# Fitting a Helical Minibinder to an Acidic and Aromatic Surface

A surface that mixes carboxylates with aromatic rings poses two chemical problems at once. Its rings are best shielded from water, while its charges are costly to bury without partners. Such a surface, formed by helices and loops, was the site in this study of a twin-arginine translocation signal domain-containing protein from Bradyrhizobium.

Target sequence: MSNAVTPGATVTLAQNLIDSPTTKPSRRAFLSAAVFAAAGTALSAGDGVAVEGKPDPIFAVIERHRAAYAAYDATLGEDELEERIPFELRQSSFFDAQRGDPHWRVPTDHPDWIAHIEESARAQCEEEEAATELVSTEGLTPAGAVALLAYARDREDRGDQWPNFEEGSWLYLMLCRAVEALAVSA

Starting minibinder, 70 residues: MLTKEEIREILRKIRIKLYEIGKESDVEEMKKKGEEVFQDVEEFRKYLDEPEKRKLRRIFYRFIFYVRKR

Structure prediction before any mutation:
Amino acid sequence: MSNAVTPGATVTLAQNLIDSPTTKPSRRAFLSAAVFAAAGTALSAGDGVAVEGKPDPIFAVIERHRAAYAAYDATLGEDELEERIPFELRQSSFFDAQRGDPHWRVPTDHPDWIAHIEESARAQCEEEEAATELVSTEGLTPAGAVALLAYARDREDRGDQWPNFEEGSWLYLMLCRAVEALAVSA
Amino acid sequence: MLTKEEIREILRKIRIKLYEIGKESDVEEMKKKGEEVFQDVEEFRKYLDEPEKRKLRRIFYRFIFYVRKR
């Protein structure tokens, strides 16, 4: 593919994408209100495990996901790789690797590029498994529900993405878990 | 010319586009349409700073892993 900047193609894509606006005020308002009902964001450090109230596993799940996401994000820096690896040595196919095609590797690619694809894939899988635990942990305490909602709000504030290609978004599923816990406490 | 605000909106819309592709296509169609989006944004990447490039990479890698899990 040529490196020519074609303003028409770039502008056309940008214009099509801009013409489909999205709004998020209801999610922010709901998350803020739910978190405010508790002690706020003090549980982000993972030390908010309920003492006397039975072990609530959600606190450990939150910390495990926080760590897995940070590790995954650390694999995504590409400026160093693009600076030292010419494009001709970065031809291996992301999509073929993801489909399990054994020919996804271009044998002449730089080995650091191939390793980058493999490590990012491994780290993403671990992050998604940890995120799945967030929505699969049942029986939250009210303190655990607050912690989960505060974690979700903090991630929304940073623009961090959830795995959102399953039926129902991760955020929706976490809200369901939290509503169940808070409804019992009401 | 793209402002920082337009860049952020384009990134969000790329994510939404791939989400729609992931819901409406079988696996082979998802791969094809996803690759088309990847090629369409190749020149866009040249205007991104490092945090924006990482966000674009996250968007595509999540889509790629979603295709694999199907």
């Amino acid at each position: 593919m040529s490196n020519a900047v074609t303003p028409g193609a770039t502008v056309t894509l940008a214009q099509n994408l801009i013409d489909s606006p999205t709004t998020k005020p209801s999610r922010r308002a709901f998350l803020s209100a739910a978190v405010f009902a508790a002690a706020g964001t003090a549980l982000s450090a993972g030390d908010g495990v309920a003492v006397e109230g039975k072990p609530d596993p959600i606190f450990a799940v939150i910390e495990r996901h926080r760590a897995a996401y940070a590790a995954y994000d650390a694999t995504l820096g590409e400026d160093e790789l693009e600076e030292r690896i010419p494009f001709e040595l970065r031809q291996s196919s992301f999509f073929d690797a993801q489909r399990g095609d054994p020919h996804w590797r271009v044998p002449t690619d730089h080995p650091d590029w191939i390793a980058h694809i493999e490590e990012s894939a491994r780290a993403q899988c671990e992050e998604e498994e940890a995120a799945t635990e967030l929505v699969s942990t049942e029986g939250l305490t009210p303190a655990g529900a607050v912690a989960l909602l505060a974690y979700a709000r903090d991630r929304e504030d940073r623009g961090d993405q959830w795995p959102n290609f399953e039926e129902g978004s991760w955020l929706y599923l976490m809200l369901c878990r939290a509503v169940e816990a808070l409804a019992v406490s009401a | 010319m793209l402002t920082k605000e337009e860049i952020r909106e384009i990134l969000r819309k790329i994510r939404i586009k791939l989400y729609e592709i992931g819901k409406e296509s079988d696996v082979e169609e998802m791969k094809k349409k996803g690759e088309e989006v990847f090629q369409d944004v190749e020149e866009f990447r040249k205007y991104l700073d490092e945090p924006e490039k990482r966000k674009l990479r996250r968007i595509f890698y999540r889509f790629i892993f979603y295709v694999r899990k199907r």

All structures and binding effects described here were computed, and only experiment could confirm them. Each design was made from the best design so far, called the template, and compared with it. Edited residues always belong to the binder.

## The binder's helices

Design 1 combined Arg12Glu in the first helix, Lys46Thr in the second, and Phe65Gln and Tyr66Phe in the third. The starting binder had no reliable placement on the target, so none of its residues had known partners. Versus this template, the design was predicted to bind worse. Its own placement was also uncertain, leaving no contacts to explain the loss.

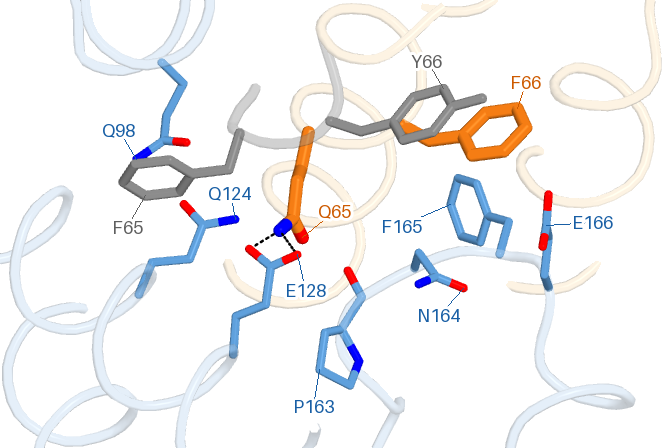
Phe65Gln and Tyr66Phe with target Gln98, Glu128 and Phe165, showing old side chains in gray, new ones in orange and target residues in blue. Dashes in these pictures mark polar contacts in a single prediction; the text follows the consensus of the predictions, so the two can differ.

Design 2 paired Arg15Val, which removed a charge from the first helix, with Ile59Leu, which moved a branch point in the third. The pair was predicted to make a poorer binder than the template. Again no dependable binding mode emerged.

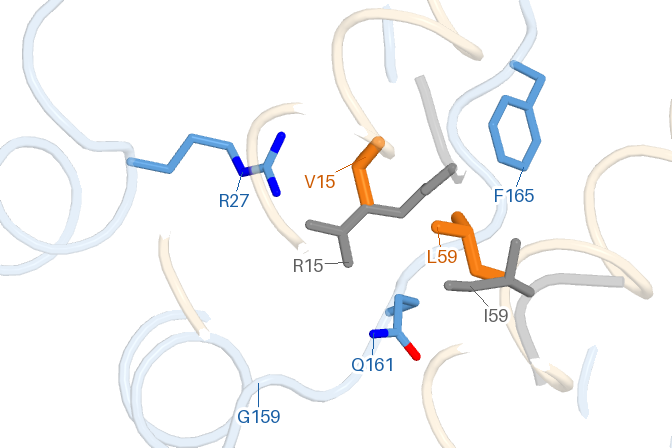
Arg15Val and Ile59Leu with target Arg27, Gly159, Gln161 and Phe165.

Design 3 placed neighbouring phenols on the third helix through Ile64Tyr and Phe65Tyr. Relative to the template, it probably bound worse, according to the prediction. The added hydroxyls and aromatic bulk did not define an interface.

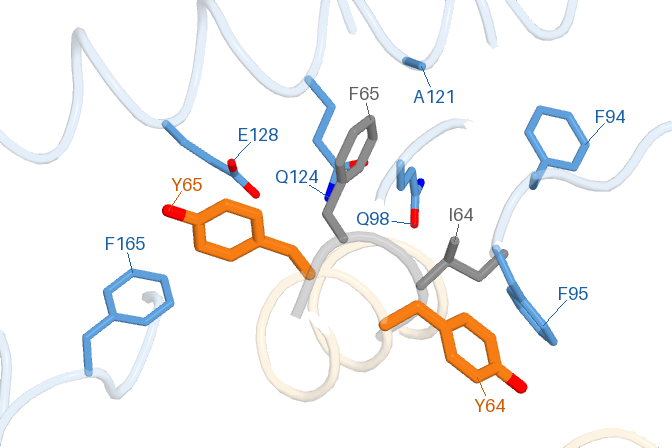
Ile64Tyr and Phe65Tyr with target Phe94, Phe95, Gln98 and Glu128.

Design 4 joined Leu18Ser in the first helix to Arg54Trp, Tyr61Met and Ile64Trp in the third. In the model, these edits seemed to disfavor complex formation compared with the template. The docking remained too doubtful to suggest a cause.

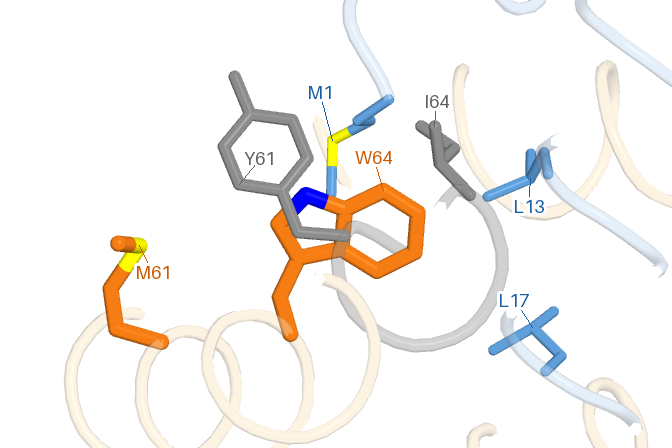
Tyr61Met and Ile64Trp with target Met1, Leu13 and Leu17, the old binder laid onto the new pose.

Design 5 carried Lys17Tyr in the first helix, Val41Ala in the second, and Arg57Ser and Arg62Leu in the third. Together they weakened predicted binding. The set removed three positive charges, perhaps a drawback against an acidic surface, but no trustworthy complex supported that inference.

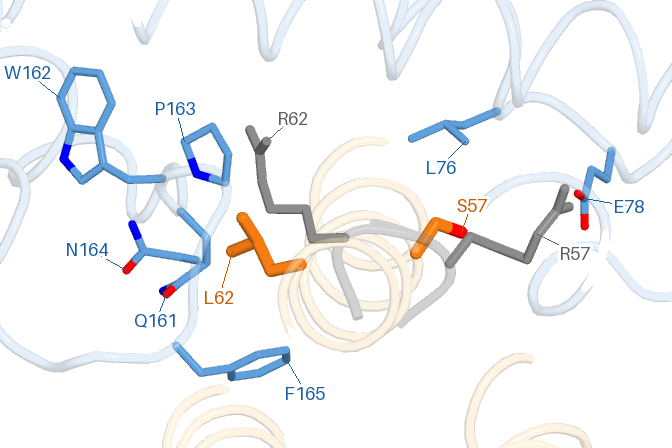
Arg57Ser and Arg62Leu with target Leu76, Glu78, Gln161 and Phe165.

Design 6 shortened two basic side chains, with Lys46His in the second helix and Arg54Asn in the third. Versus the template, it was expected to bind worse. Its position on the target stayed unresolved.

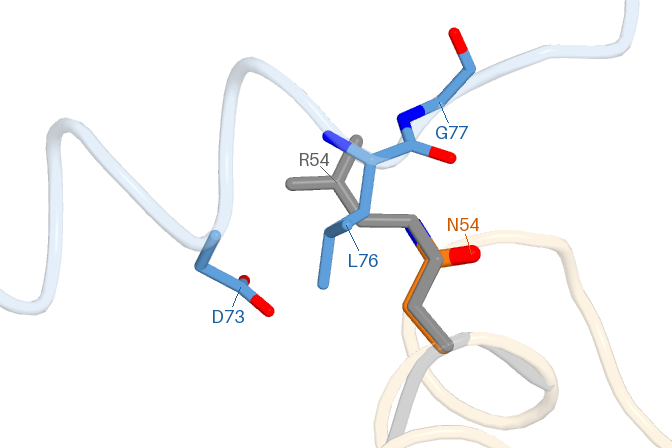
Arg54Asn with target Asp73, Leu76 and Gly77, the old binder superimposed on the new pose.

Design 7 combined Arg15Gln in the first helix with the charge-preserving Arg68Lys near the end of the third. The edits were predicted to leave binding about unchanged. No convincing interface appeared, and the starting sequence remained the template.

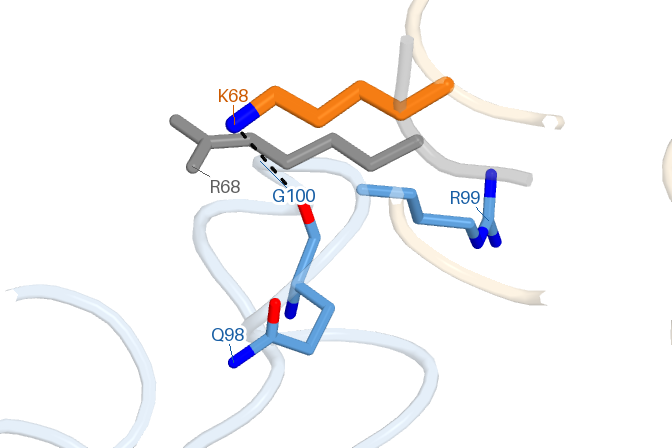
Arg68Lys with target Gln98, Arg99 and Gly100.

Design 8 removed two aromatic rings from the third helix through Tyr61Lys and Phe65Pro. As modelled, it probably bound worse than the template. Proline lacks a backbone hydrogen-bond donor and may have disturbed the helix, although no contacts could be assigned.

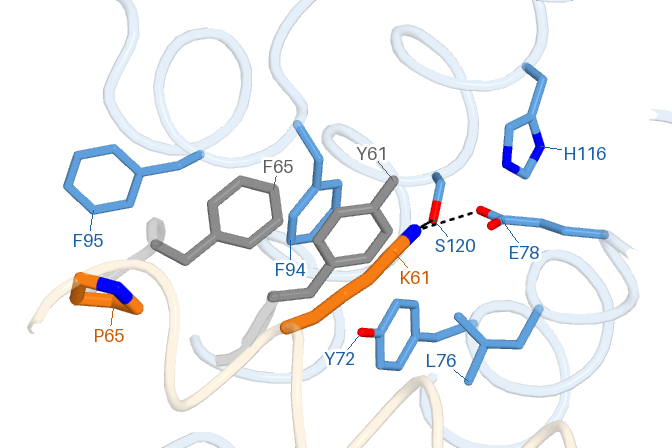
Tyr61Lys and Phe65Pro with target Leu76, Glu78, Phe94 and Phe95.

## The middle of the third helix

Design 9 brought together Tyr19Asn in the first helix and Arg58Met, Phe65Arg and Tyr66His in the third, all at positions without established partners. Relative to the template, the set seemed to favor complex formation in the prediction, and it became the new template.

An interface could now be described. Binder Met58 lay against target Tyr69, Tyr72, Asp73 and Leu76, a largely nonpolar patch suited to a flexible, uncharged side chain. Binder Arg65 rested on target Gln98 and formed a salt bridge with Glu128. The binder's Asn19 and His66 both touched target Phe165, and the asparagine also hydrogen-bonded to target Gln161. Nonpolar packing and charge pairing plausibly cooperated, but no single edit could be credited.

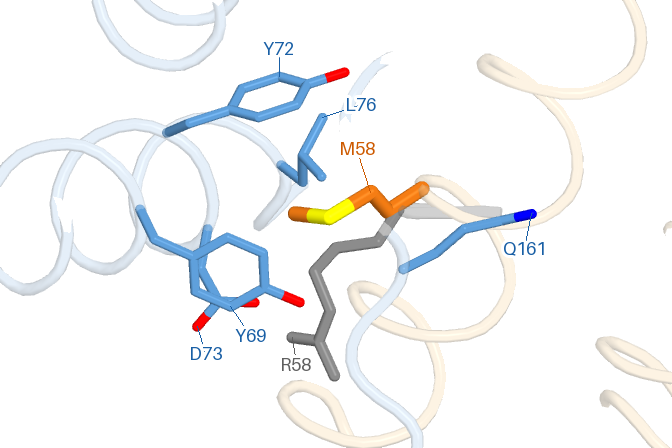
Arg58Met with target Tyr69, Tyr72, Asp73, Leu76 and Gln161.

Design 10 introduced Arg45Glu, Met58Phe, Ile59Met and Arg62Leu. In the template, Arg45 of the second helix had no persistent partner, Met58 occupied its patch, and Ile59 grazed target Gln161 and Phe165. Binder Arg62 paired with target Glu127 and lay along the Gln161–Phe165 loop, hydrogen-bonding to its backbone. The edits greatly weakened predicted binding. The binder could no longer be placed reliably. Crowding by the rigid ring at 58 or the loss of polar bonds at 62 may have contributed, but the four effects were inseparable.

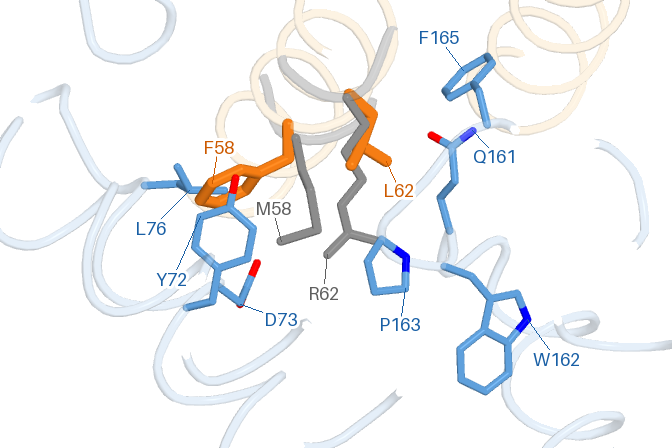
Met58Phe and Arg62Leu with target Tyr72, Leu76, Gln161 and Phe165, the variant laid onto the earlier design's pose.

Design 11 paired Arg15Asn with Tyr61Arg. Binder Arg15 had formed a salt bridge with target Glu156 and contacted Gly159 and Gln161, while lying near the like charge of target Arg27. Binder Tyr61 had rested on target Leu76 and Phe94. Versus the template, the design was predicted to bind far better, and both edits were carried forward.

Binder Arg61 kept the tyrosine's partners, reached target Phe95, and added a salt bridge to Glu78 and a hydrogen bond to Ser120. Arginine probably suited this mixed site because it can lie against rings while its tip meets a carboxylate. Binder Asn15 hydrogen-bonded to target Gln161 and may have helped by relieving repulsion. Elsewhere, binder Met58 and Ile59 settled against that same glutamine, while binder Arg62 lost its salt bridge.

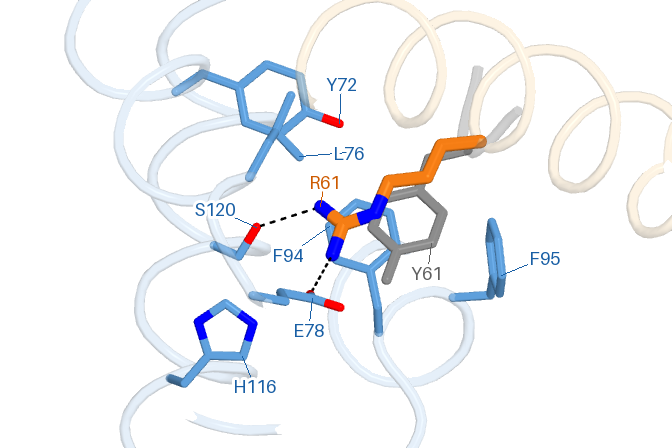
Tyr61Arg with target Leu76, Glu78, Phe94, Phe95 and Ser120.

## The acidic flanks and the neighbouring loop

Design 12 combined Ile64His and Arg68Ala. Both old residues had touched target Phe95, and the arginine had paired with target Asp96, despite the positive charge of target Arg99 nearby. Against the template, the edits were predicted to yield a poorer binder. Both replacements still met the ring, but the salt bridge disappeared and binder Arg61 lost contact with target Phe95. Either loss could have accounted for the decline.

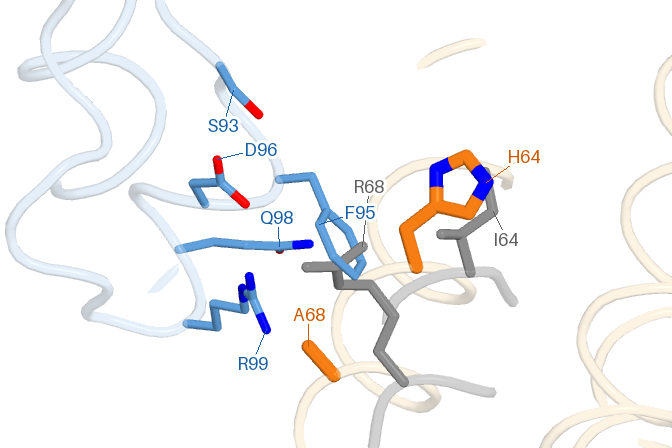
Ile64His and Arg68Ala with target Phe95, Asp96 and Arg99.

Design 13 carried Asn15Ser and Arg62Lys. Both old residues had hydrogen-bonded to target Gln161. The arginine had also covered target Pro163 and Phe165 and bonded to the backbone of Trp162 and Asn164. By the prediction, the design probably bound far worse than the template.

Binder Ser15 found no lasting partner, and in a shifted complex Lys62 met target Leu76 and Asp79 in place of the loop. The binder's Ile10, Arg61 and Arg65 lost interactions with target Ala14, Ser120 and Gln98, respectively. Positive charge alone at 62 was apparently insufficient to hold the loop, though the serine may have shared the blame.

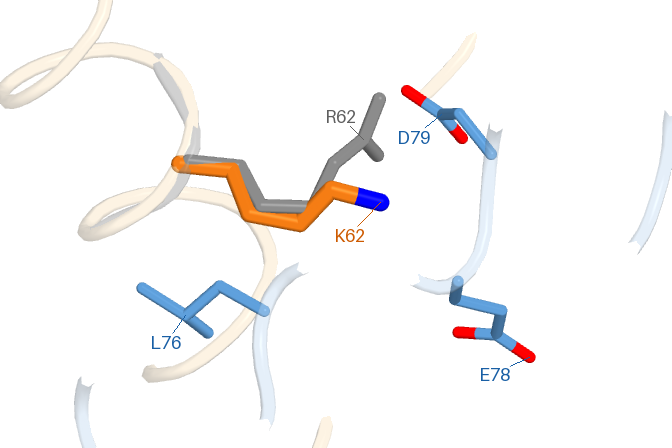
Arg62Lys with target Leu76, Glu78 and Asp79, the old binder laid onto the new pose.

Design 14 introduced Arg54Gln and Arg57Asn early in the third helix. Binder Arg54 had formed a salt bridge with target Asp73, and binder Arg57 with target Glu78 and Glu82. Both had touched target Leu76 and hydrogen-bonded to the target backbone. In the model, the edits seemed to strongly disfavor complex formation, and no dependable binding mode remained. The shorter, neutral amides probably lacked the reach and charge to anchor this acidic flank.

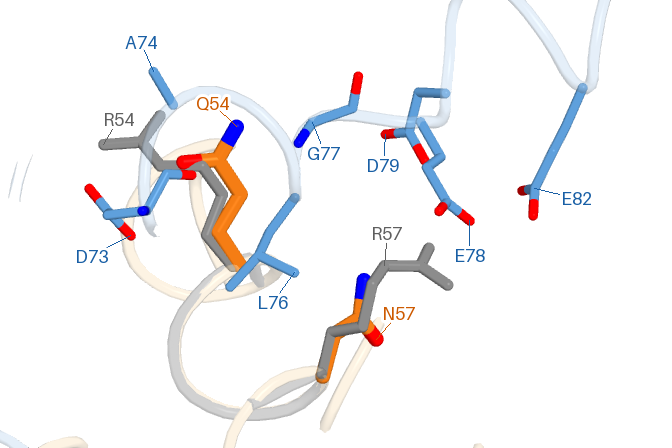
Arg54Gln and Arg57Asn with target Asp73, Leu76, Glu78 and Glu82, the variant superimposed on the earlier design's pose.

## Around the target's Gln161 and Phe165

Design 15 paired Asn15Thr with Arg62Ile, replacing the asparagine bonded to target Gln161 and the arginine bonded along the loop. The edits strengthened predicted binding, and this design became the template.

Binder Thr15 only brushed target Gln161, while binder Ile62 fitted against target Gln161, Pro163, Asn164 and Phe165. The earlier hydrogen bonds thus appeared dispensable, perhaps because isoleucine covered the loop without the cost of stripping water from a charge. Leucine at 62 had appeared in two losing designs, each with three other edits, so either its shape or its companions could explain the difference.

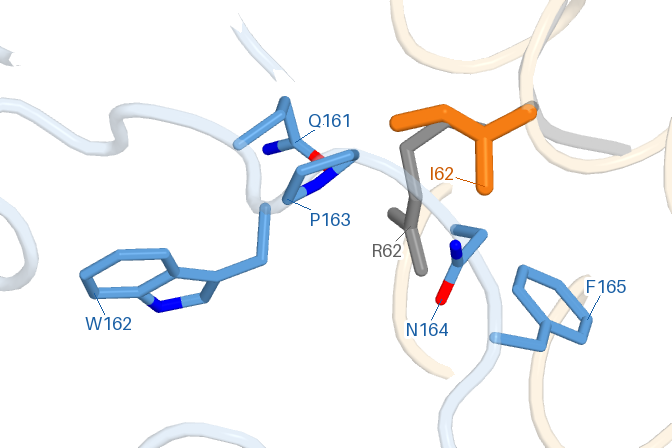
Arg62Ile with target Gln161, Trp162, Pro163, Asn164 and Phe165.

Design 16 combined Arg61Lys, Ile62Tyr, Arg65Phe and His66Tyr. In the template, Arg61 hydrogen-bonded to target Tyr72 and Ser120, and Ile62 covered the loop. Binder Arg65 bonded to target Gln98 and Glu128, and binder His66 touched target Phe165. Versus the template, the design was computed to bind far worse.

Binder Lys61 retained the packing and the salt bridge to target Glu78, but neither hydrogen bond. Binder Phe65 still touched target Phe95 and Gln98 but made no polar bonds. Binder Tyr62 spread farther and hydrogen-bonded to target Glu127, binder Tyr66 stayed on target Phe165, and binder Lys55 lost its packing against target Gly159. The added aromatic surface apparently could not repay the polar interactions lost at 61 and 65.

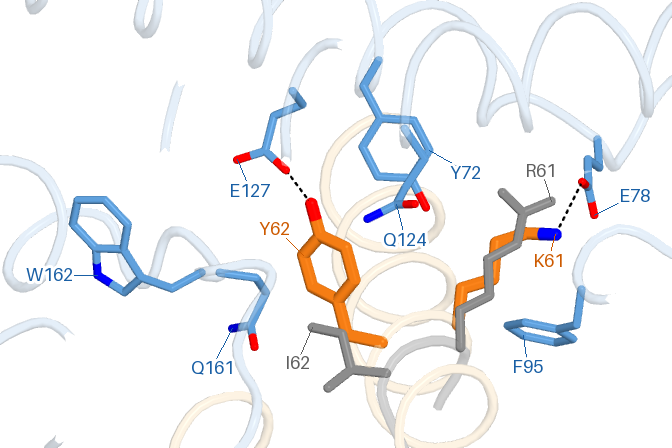
Arg61Lys and Ile62Tyr with target Tyr72, Glu78, Phe95, Glu127 and Gln161.

## The whole interface

Design 15 was the best overall, with a confidently modelled interface and far better predicted binding than the start. Its net edits were Arg15Thr, Tyr19Asn, Arg58Met, Tyr61Arg, Arg62Ile, Phe65Arg and Tyr66His.

Final sequence: MLTKEEIREILRKITIKLNEIGKESDVEEMKKKGEEVFQDVEEFRKYLDEPEKRKLRMIFRIFIRHVRKR

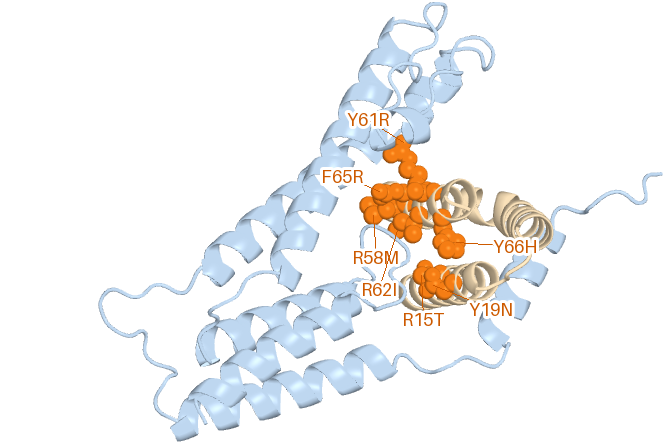
The final complex, with the target in pale blue, the binder in pale orange and side chains that differ from the start as orange spheres.

The predictions favored an interface carried by the binder's third helix, with arginines at 54, 57, 61, 65 and 68 meeting the target's Asp73, Glu78, Asp79, Glu82, Asp96 and Glu128. Between these charges, they favored flexible methionine at 58 for the tyrosine and leucine patch, and compact isoleucine at 62 for the loop. Binder Asn19, Phe63 and His66 surrounded target Phe165, while binder Ile10 and Lys13 added contacts around target Ile18.

Because edits always came in groups, these preferences remained inferences. The predictions argued against neutralizing the flanking arginines, treating lysine as equivalent to arginine at 61 or 62, and placing aromatic rings at 58, 61, 62 or 65. They favored side chains that could pack, pair charges and donate hydrogen bonds together wherever the target's rings and carboxylates lay side by side.